Residue replacements in an antibody Fv modelled against YcnE

The target was the putative monooxygenase YcnE: MIKIIAKNFVKKDKIEEVLKLSKELVEATVKEEGCISYEMYQDVKDNTILTMIETWENKETLTLHSQSEHFQRIVPTMSVFMEKPTEMNVYNKVL

The starting Fv, numbered sequentially along each chain, was: VH: QVQLKQSGPGLVQPGGSLSITCTVSGFFSLLLPIHWVRQSPGKGLEWLGVIILRDRTLYNTPFTSRLSINKDNSKSQVFFKMNSLQSNDTAIYYCARDGNVYEPVIAYWGQGTLVTVSA VL: DIQMTQSPVILSVSPGERVSFSCRASQSTNLPVHWYQQRTNGSPRLLIKYNSFLESGIPSRFSGSGSGTDFTLSINSVESEDIADYYCQQRYLFPTTFGAGTKLELK

In silico complex, binder last:
Amino acid sequence: MIKIIAKNFVKKDKIEEVLKLSKELVEATVKEEGCISYEMYQDVKDNTILTMIETWENKETLTLHSQSEHFQRIVPTMSVFMEKPTEMNVYNKVL
Amino acid sequence: QVQLKQSGPGLVQPGGSLSITCTVSGFFSLLLPIHWVRQSPGKGLEWLGVIILRDRTLYNTPFTSRLSINKDNSKSQVFFKMNSLQSNDTAIYYCARDGNVYEPVIAYWGQGTLVTVSA
Amino acid sequence: DIQMTQSPVILSVSPGERVSFSCRASQSTNLPVHWYQQRTNGSPRLLIKYNSFLESGIPSRFSGSGSGTDFTLSINSVESEDIADYYCQQRYLFPTTFGAGTKLELK
Repeated sequence: MIKIIAKNFVKKDKIEEVLKLSKELVEATVKEEGCISYEMYQDVKDNTILTMIETWENKETLTLHSQSEHFQRIVPTMSVFMEKPTEMNVYNKVL
Repeated sequence: QVQLKQSGPGLVQPGGSLSITCTVSGFFSLLLPIHWVRQSPGKGLEWLGVIILRDRTLYNTPFTSRLSINKDNSKSQVFFKMNSLQSNDTAIYYCARDGNVYEPVIAYWGQGTLVTVSA
Repeated sequence: DIQMTQSPVILSVSPGERVSFSCRASQSTNLPVHWYQQRTNGSPRLLIKYNSFLESGIPSRFSGSGSGTDFTLSINSVESEDIADYYCQQRYLFPTTFGAGTKLELK
């Protein structure tokens, strides 16, 4: 079981664009093989920080996600709305 | 540390076949896309194809009839084969891998394999 | 295929000068472009991803910008280690394509 925390730093005037694209991404991703959960959270202190918190069965299903049509189209498109690169961390469950 | 190491240089006769082995080490190994790119004199970089999960391949259209990419996950190796080489196929051939899961951008390159097609 | 046209073919500059590399796509791209450096006898090295983000370990004198069809790589103050060929890449439409490159040399 693999946990992903992908923190996005969104340009102040682009939050709604990122949320719209992210909604489409979430709706497609939850149907994928091995997706256990895929939810976006907004930081309570800084509304420009949108974090995707994901759980995948294994590295293979996570990697299949990254190679999907919706990921390959949507995620790079969102990059032009970001202040800096996404901070992405991958975790194994240990407890 | 991600490393891609390619088999050594090749001399091919016109009409012959080219085979290159790319050994991939490091985190994610062959789970991420492995691309093949060549560089010929005066033309710069030309993308040839990619192998991804579940042994799926995509080939650049001019190469679909003569290019075959395969892999052996147990050895962390990708095999590039191209048939029917001509003099204009003389180039340096690279294997390369995407950087991480969330950035579909080529970030790690092998050392290159010089392939010469003798007249 | 999207053609990526780089200009000029050769840039000759003195150390410390500012330089810019031009990359033009044959049609508007909806995705960012990436830039690579290749030194003599070396493999390509990722410099700039997604138009403007420096890859880890790349000096801050490098920068990138652009959108649509026009993309620019800049070096604020050229150093001797920057002598190389520079390539842009689009990854919007299949097949991914590279520009023909711009050679940077010192006078």

All structures were generated by a model, and their effects on binding were predicted rather than measured.

1. The sequence containing VH L31H and VH R54K was predicted to bind the target more loosely than the starting design, which remained the reference. Histidine kept the leucine's contacts with target K59, T63 and Q67. Lysine still lay against target L64 but lacked the arginine's salt bridges to target E33 and E60. That loss was the likelier cause, suggesting that positive charge alone could not replace the longer reach of arginine.

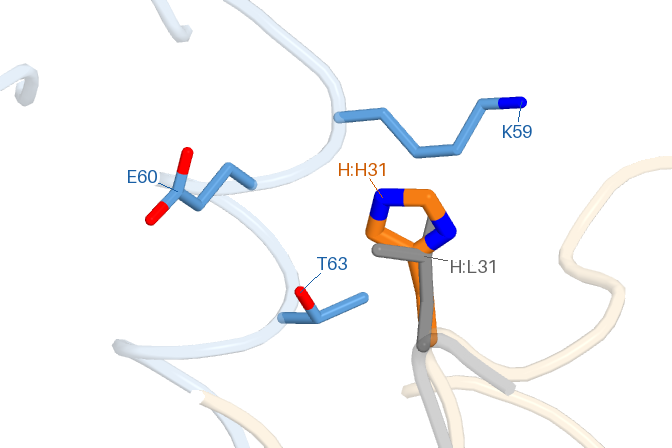
VH L31H beside target K59, E60 and T63, with the old side chain gray, the new one orange and the target residues blue. Dashes in these pictures mark polar contacts in a single prediction; the discussion ignores those that don't recur across predictions.

2. For binding to the target, VH F28L with VH L31M was predicted to be beneficial. VH residue 28 only grazed target K59 in either form. Methionine, like leucine, rested against target K59 and T63 and made a backbone hydrogen bond to target Q67, so the contacts did not explain the gain. This variant became the reference.

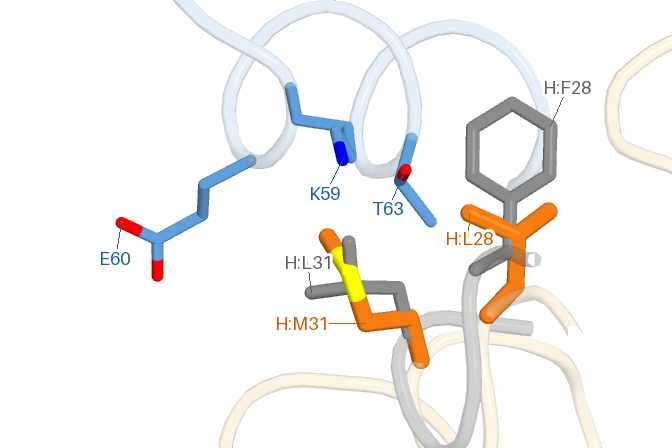
VH L31M and F28L with target K59, E60 and T63.

3. Our model estimated that VL F53R diminished binding, and it was not kept. Phenylalanine had covered target M82, K84 and P85, whereas arginine merely brushed P85. A cation probably suited this partly nonpolar, lysine-bearing patch less well than a ring did. Elsewhere, VH Y102 lost its hydrogen bond to target E54 and its packing against target E54 and H65.

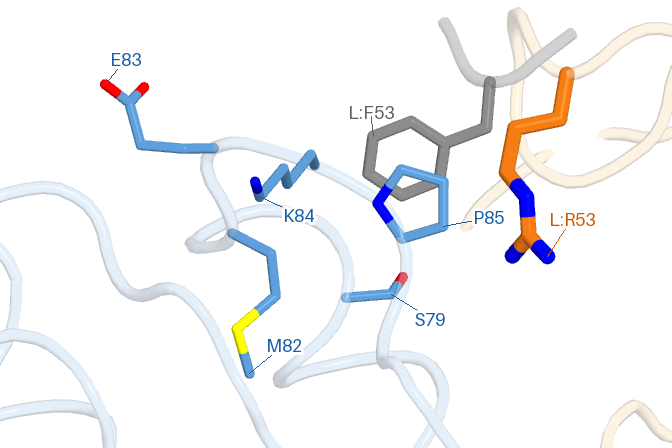
VL F53R near target S79, M82, E83, K84 and P85.

4. The sequence containing VH I52N and VL F53I was predicted to bind far more loosely and was discarded. In the reference, VH I52 had only skimmed target Q67, while VL F53 lay against target M82, K84 and P85. The variant could not be placed reliably on the target, so no new contacts were available to explain the loss.

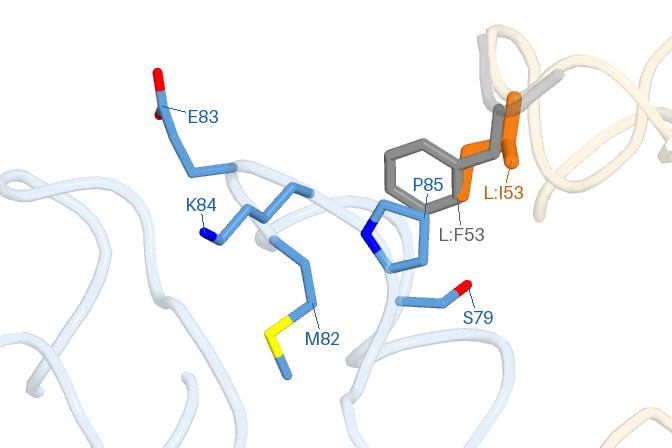
VL F53I near target S79, M82, E83, K84 and P85.

5. For predicted binding, VL P32A was very harmful, and the proline stayed. Its ring had sat against target P76 and V80, but the alanine variant gave no dependable binding geometry. Since this was a single replacement, the proline itself appeared important, perhaps for its nonpolar fit to the target helix or for its restraint of the CDR-L1 backbone.

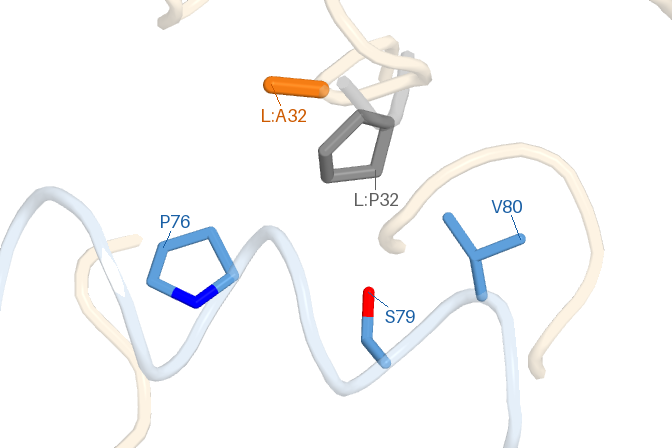
VL P32A beside target P76, S79 and V80.

6. Our model estimated that VL Y50K with VL Y92F greatly diminished binding, leaving the reference unchanged. Lysine kept the contact with target S79 but gave up target P76. Phenylalanine also left P76 and only brushed target R73 and T77. Uncovering that nonpolar proline was a plausible cost, although the share of each replacement was unknown.

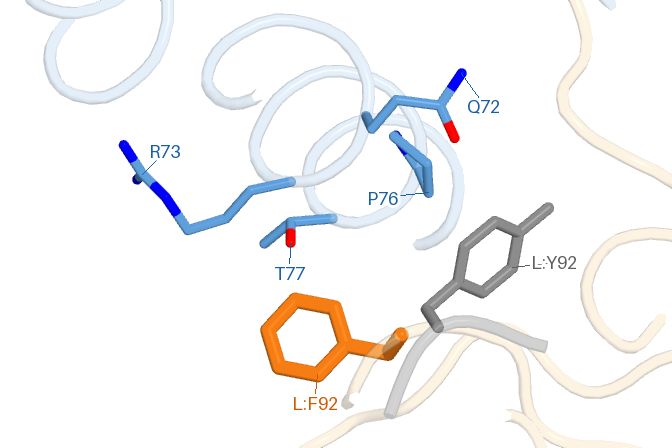
VL Y92F with target Q72, R73, P76 and T77.

7. The sequence containing VH L53F and VL Y92D was expected to bind more loosely and was set aside. Phenylalanine preserved the leucine's contacts with target E60, T63, L64 and Q67, and aspartate still met target P76. However, the backbone hydrogen bond from VH V101 to target S66 disappeared. Either that loss or the placing of a charge against proline may have contributed.

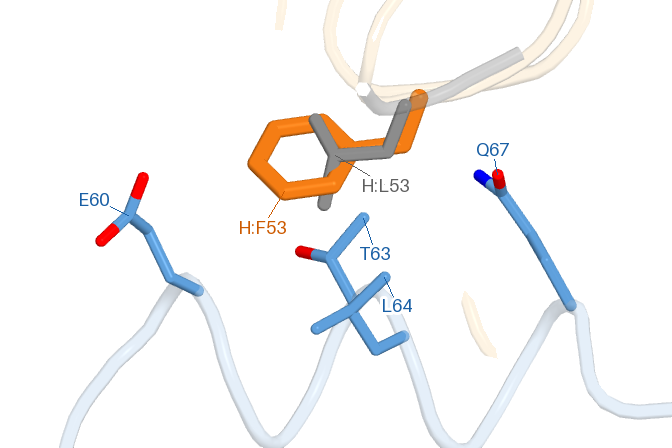
VH L53F among target E60, T63, L64 and Q67.

8. For binding to the target, VH R54Y with VL P32E was predicted to be severely harmful, and neither was retained. The pair removed the arginine that formed salt bridges with target E33 and E60, along with the proline that fitted against target P76 and V80. No trustworthy complex emerged. Losing the proline had been damaging by itself in variant 5, so the tyrosine's effect could not be judged.

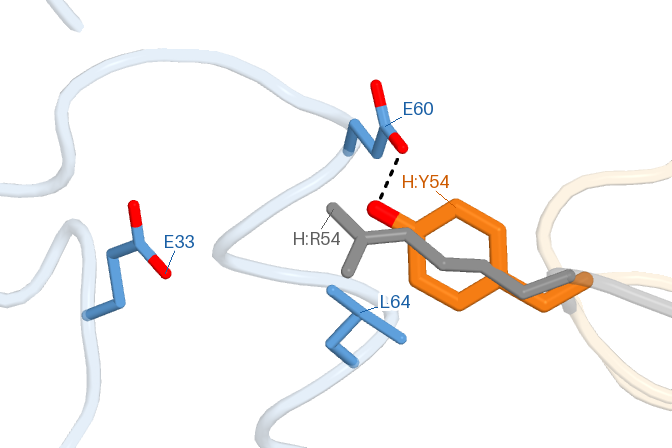
VH R54Y near target E33, E60 and L64.

9. Our model estimated that VH G99A with VH P104V boosted binding, and both entered the reference. VH residue 99 made no persistent target contact in either form. Proline had lain against target Q72, whereas valine also reached target F71 and P76, nonpolar partners that probably suited its branched side chain. VL R91 gained a hydrogen bond to target Q72, while VL Y92 left target P76. The alanine might also have helped by shaping the loop.

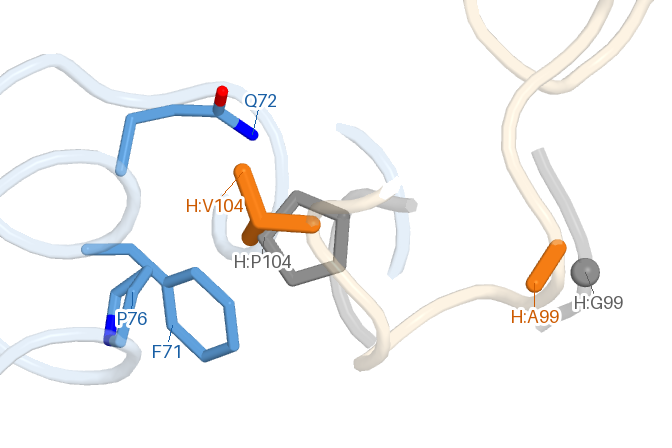
VH P104V and G99A with target F71, Q72 and P76.

10. The sequence containing VL N30G and VL Y92R was predicted to bind more loosely and was dropped. The faint contact of VL residue 30 shifted from target V80 and F81 to T77. Arginine exchanged the tyrosine's packing against target R73 for a hydrogen bond to T77, and VL R91 lost its bond to target Q72. The new bond apparently did not repay these losses.

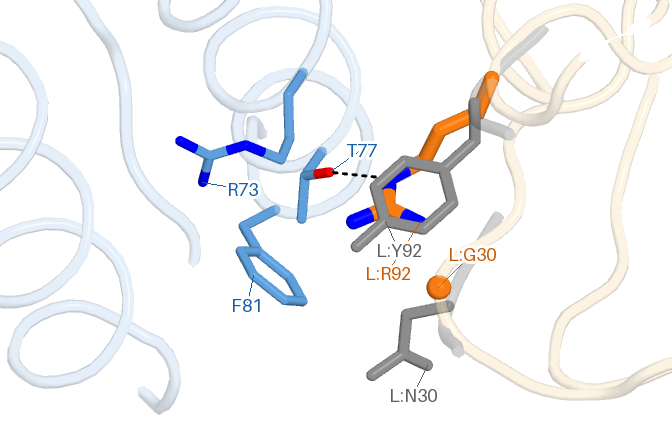
VL Y92R and N30G with target R73, T77 and F81.

11. For computed binding, VH M31L was harmful, so methionine stayed. Leucine kept the backbone hydrogen bond to target Q67 but no longer nestled against target K59 and T63. This reversal isolated one replacement from variant 2 and suggested that the longer, unbranched methionine adapted better to this helical surface.

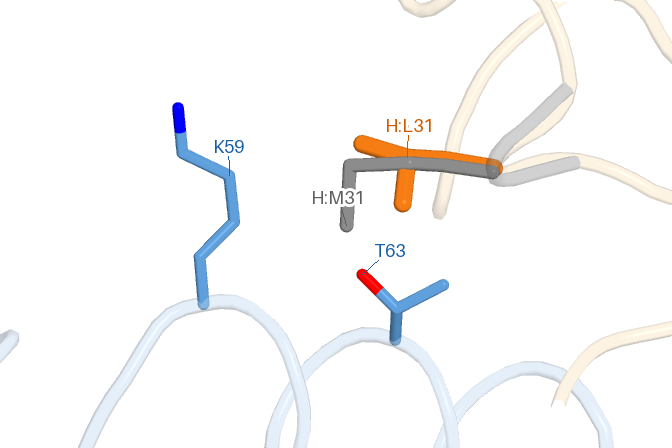
VH M31L beside target K59 and T63.

12. Our model estimated that VH P33F with VH Y102T sharply diminished binding, and the reference stood. Phenylalanine added target Q72 to the proline's contact with target Q67. Tyrosine had hydrogen-bonded to target E54 and lodged among target L62, H65, S66, F71 and M88, but threonine reached only M88. The bond from VH V101 to target S66 also vanished. Vacating the tyrosine's site was probably the main cost.

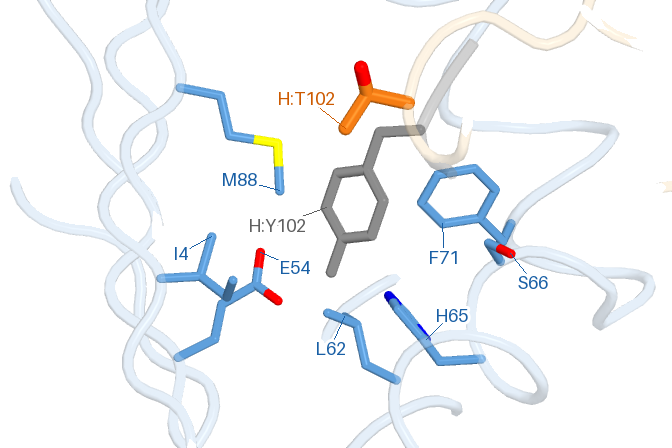
VH Y102T among target E54, L62, H65, S66, F71 and M88.

13. The sequence containing VH M31L and VH V104P was predicted to bind more loosely and was not adopted. Leucine lost target T63, and proline only grazed target F71, Q72 and P76. VL Y92 regained P76, but VH I52 stopped packing against target Q67 and VL R91 lost its bond to target Q72. Because VH M31L was unfavorable alone, the valine's separate worth remained uncertain.

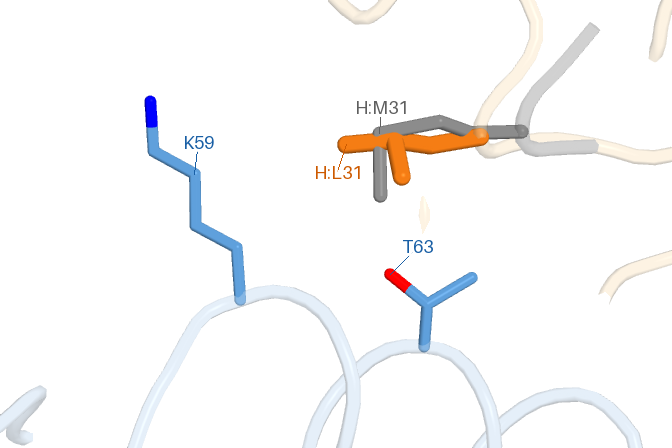
VH M31L with target K59 and T63.

14. For binding to the target, VH L53Y with VH Y102N was predicted to be very harmful, and both were discarded. The new tyrosine kept the leucine's contacts and added target E60. Asparagine, like threonine earlier, retained only target M88, again suggesting that a short side chain could not span this site. The salt bridge from VH R54 to target E33 and the bond from VH V101 to target S66 were also lost.

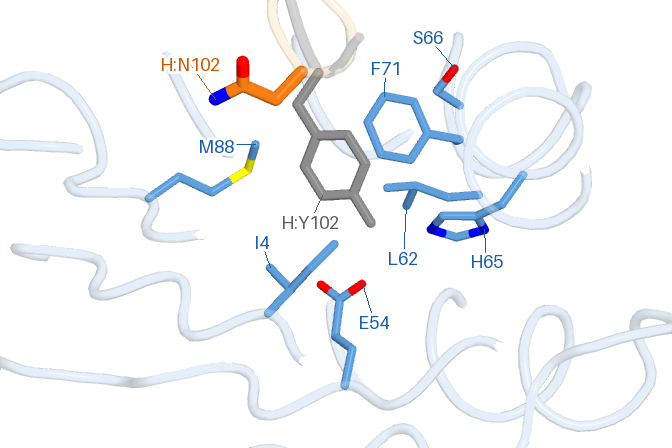
VH Y102N among target E54, L62, H65, S66, F71 and M88.

15. Our model estimated that VH L28F with VH M31L diminished binding, so the replacements of variant 2 remained. Phenylalanine reached target L62, but leucine again lost target T63. VH Y102 withdrew from target H65 and S66, and VL R91 lost its bond to target Q72. New packing of VL P32 against target V80 and of VL Y92 against target P76 apparently did not compensate.

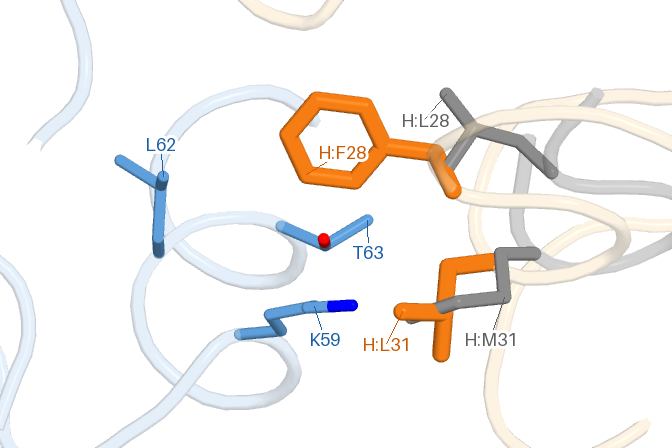
VH M31L and L28F with target K59, L62 and T63.

16. The sequence containing VL P95R was predicted to bind more tightly and became the reference. Neither proline nor arginine made lasting contact with the target, so the effect was probably indirect, perhaps through a change in CDR-L3 conformation. VL L93 gained contact with target E69, VL P32 with target V80 and VH V101 with target L62. Meanwhile, VH V104 released target Q72 and VL Y50 released target P76.

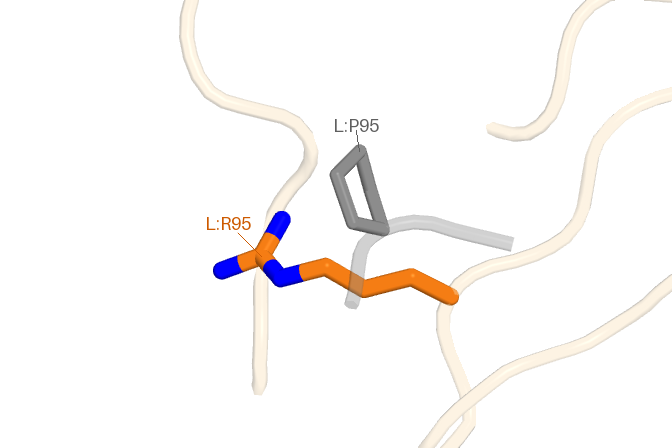
VL P95R, with no target residue near enough to be drawn.

17. For predicted binding, VH L28I with VH Y102R was essentially inconsequential, and the reference was kept. Isoleucine lost the leucine's faint contact with target K59. Arginine replaced the tyrosine's hydrogen bond to target E54 with a salt bridge and retained target F71 and M88, though not L62, H65 or S66. VH V104 regained target Q72, while VH V101 lost target L62. Unlike threonine or asparagine, arginine seemed long enough to reach the glutamate, and its charge may have offset the reduced packing.

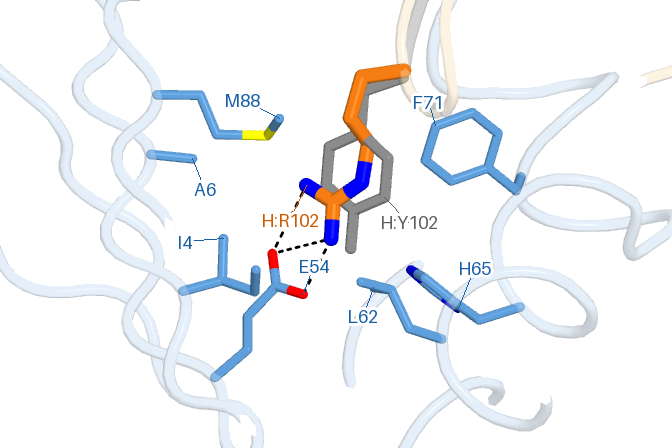
VH Y102R among target E54, L62, H65, F71 and M88.

The best design was variant 16, which carried VH F28L, L31M, G99A and P104V together with VL P95R. It was predicted to bind far better than the starting Fv, and its interface was modelled with confidence.

Its sequence was: VH: QVQLKQSGPGLVQPGGSLSITCTVSGFLSLMLPIHWVRQSPGKGLEWLGVIILRDRTLYNTPFTSRLSINKDNSKSQVFFKMNSLQSNDTAIYYCARDANVYEVVIAYWGQGTLVTVSA VL: DIQMTQSPVILSVSPGERVSFSCRASQSTNLPVHWYQQRTNGSPRLLIKYNSFLESGIPSRFSGSGSGTDFTLSINSVESEDIADYYCQQRYLFRTTFGAGTKLELK

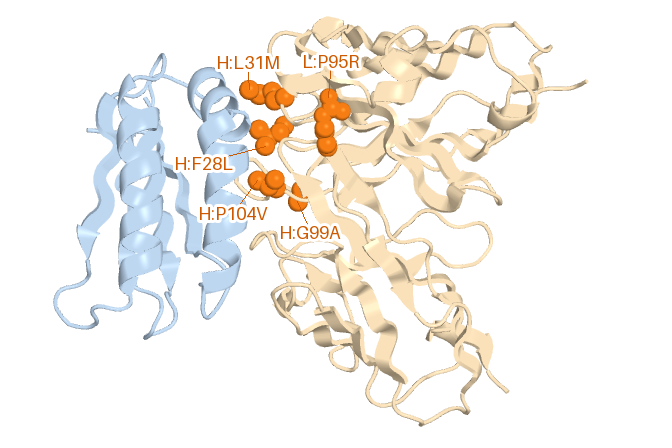
The whole final complex, with the target pale blue, the binder pale orange and side chains that differ from the start as orange spheres.

Against this target, the predictions favored long side chains that met its glutamates while packing on nearby nonpolar surface. VH 102 called for tyrosine, or apparently arginine, to span target E54, F71 and M88. Arginine at VH 54 paired with target E33 and E60. Backbone hydrogen bonds from VH 31 and 53 to target Q67, and from VH 101 to target S66, accompanied these anchors.

For packing, the predictions favored methionine at VH 31 against target K59 and T63, proline at VL 32 against target P76 and V80, and phenylalanine at VL 53 on the target loop from M82 to P85. Valine at VH 104 and tyrosines at VL 50 and 92 were supported only by paired replacements, and arginine at VL 95 helped without steady contact. The changes to avoid were a short polar residue at VH 102, loss of the proline at VL 32, arginine at VL 53 and, probably, even the conservative lysine at VH 54.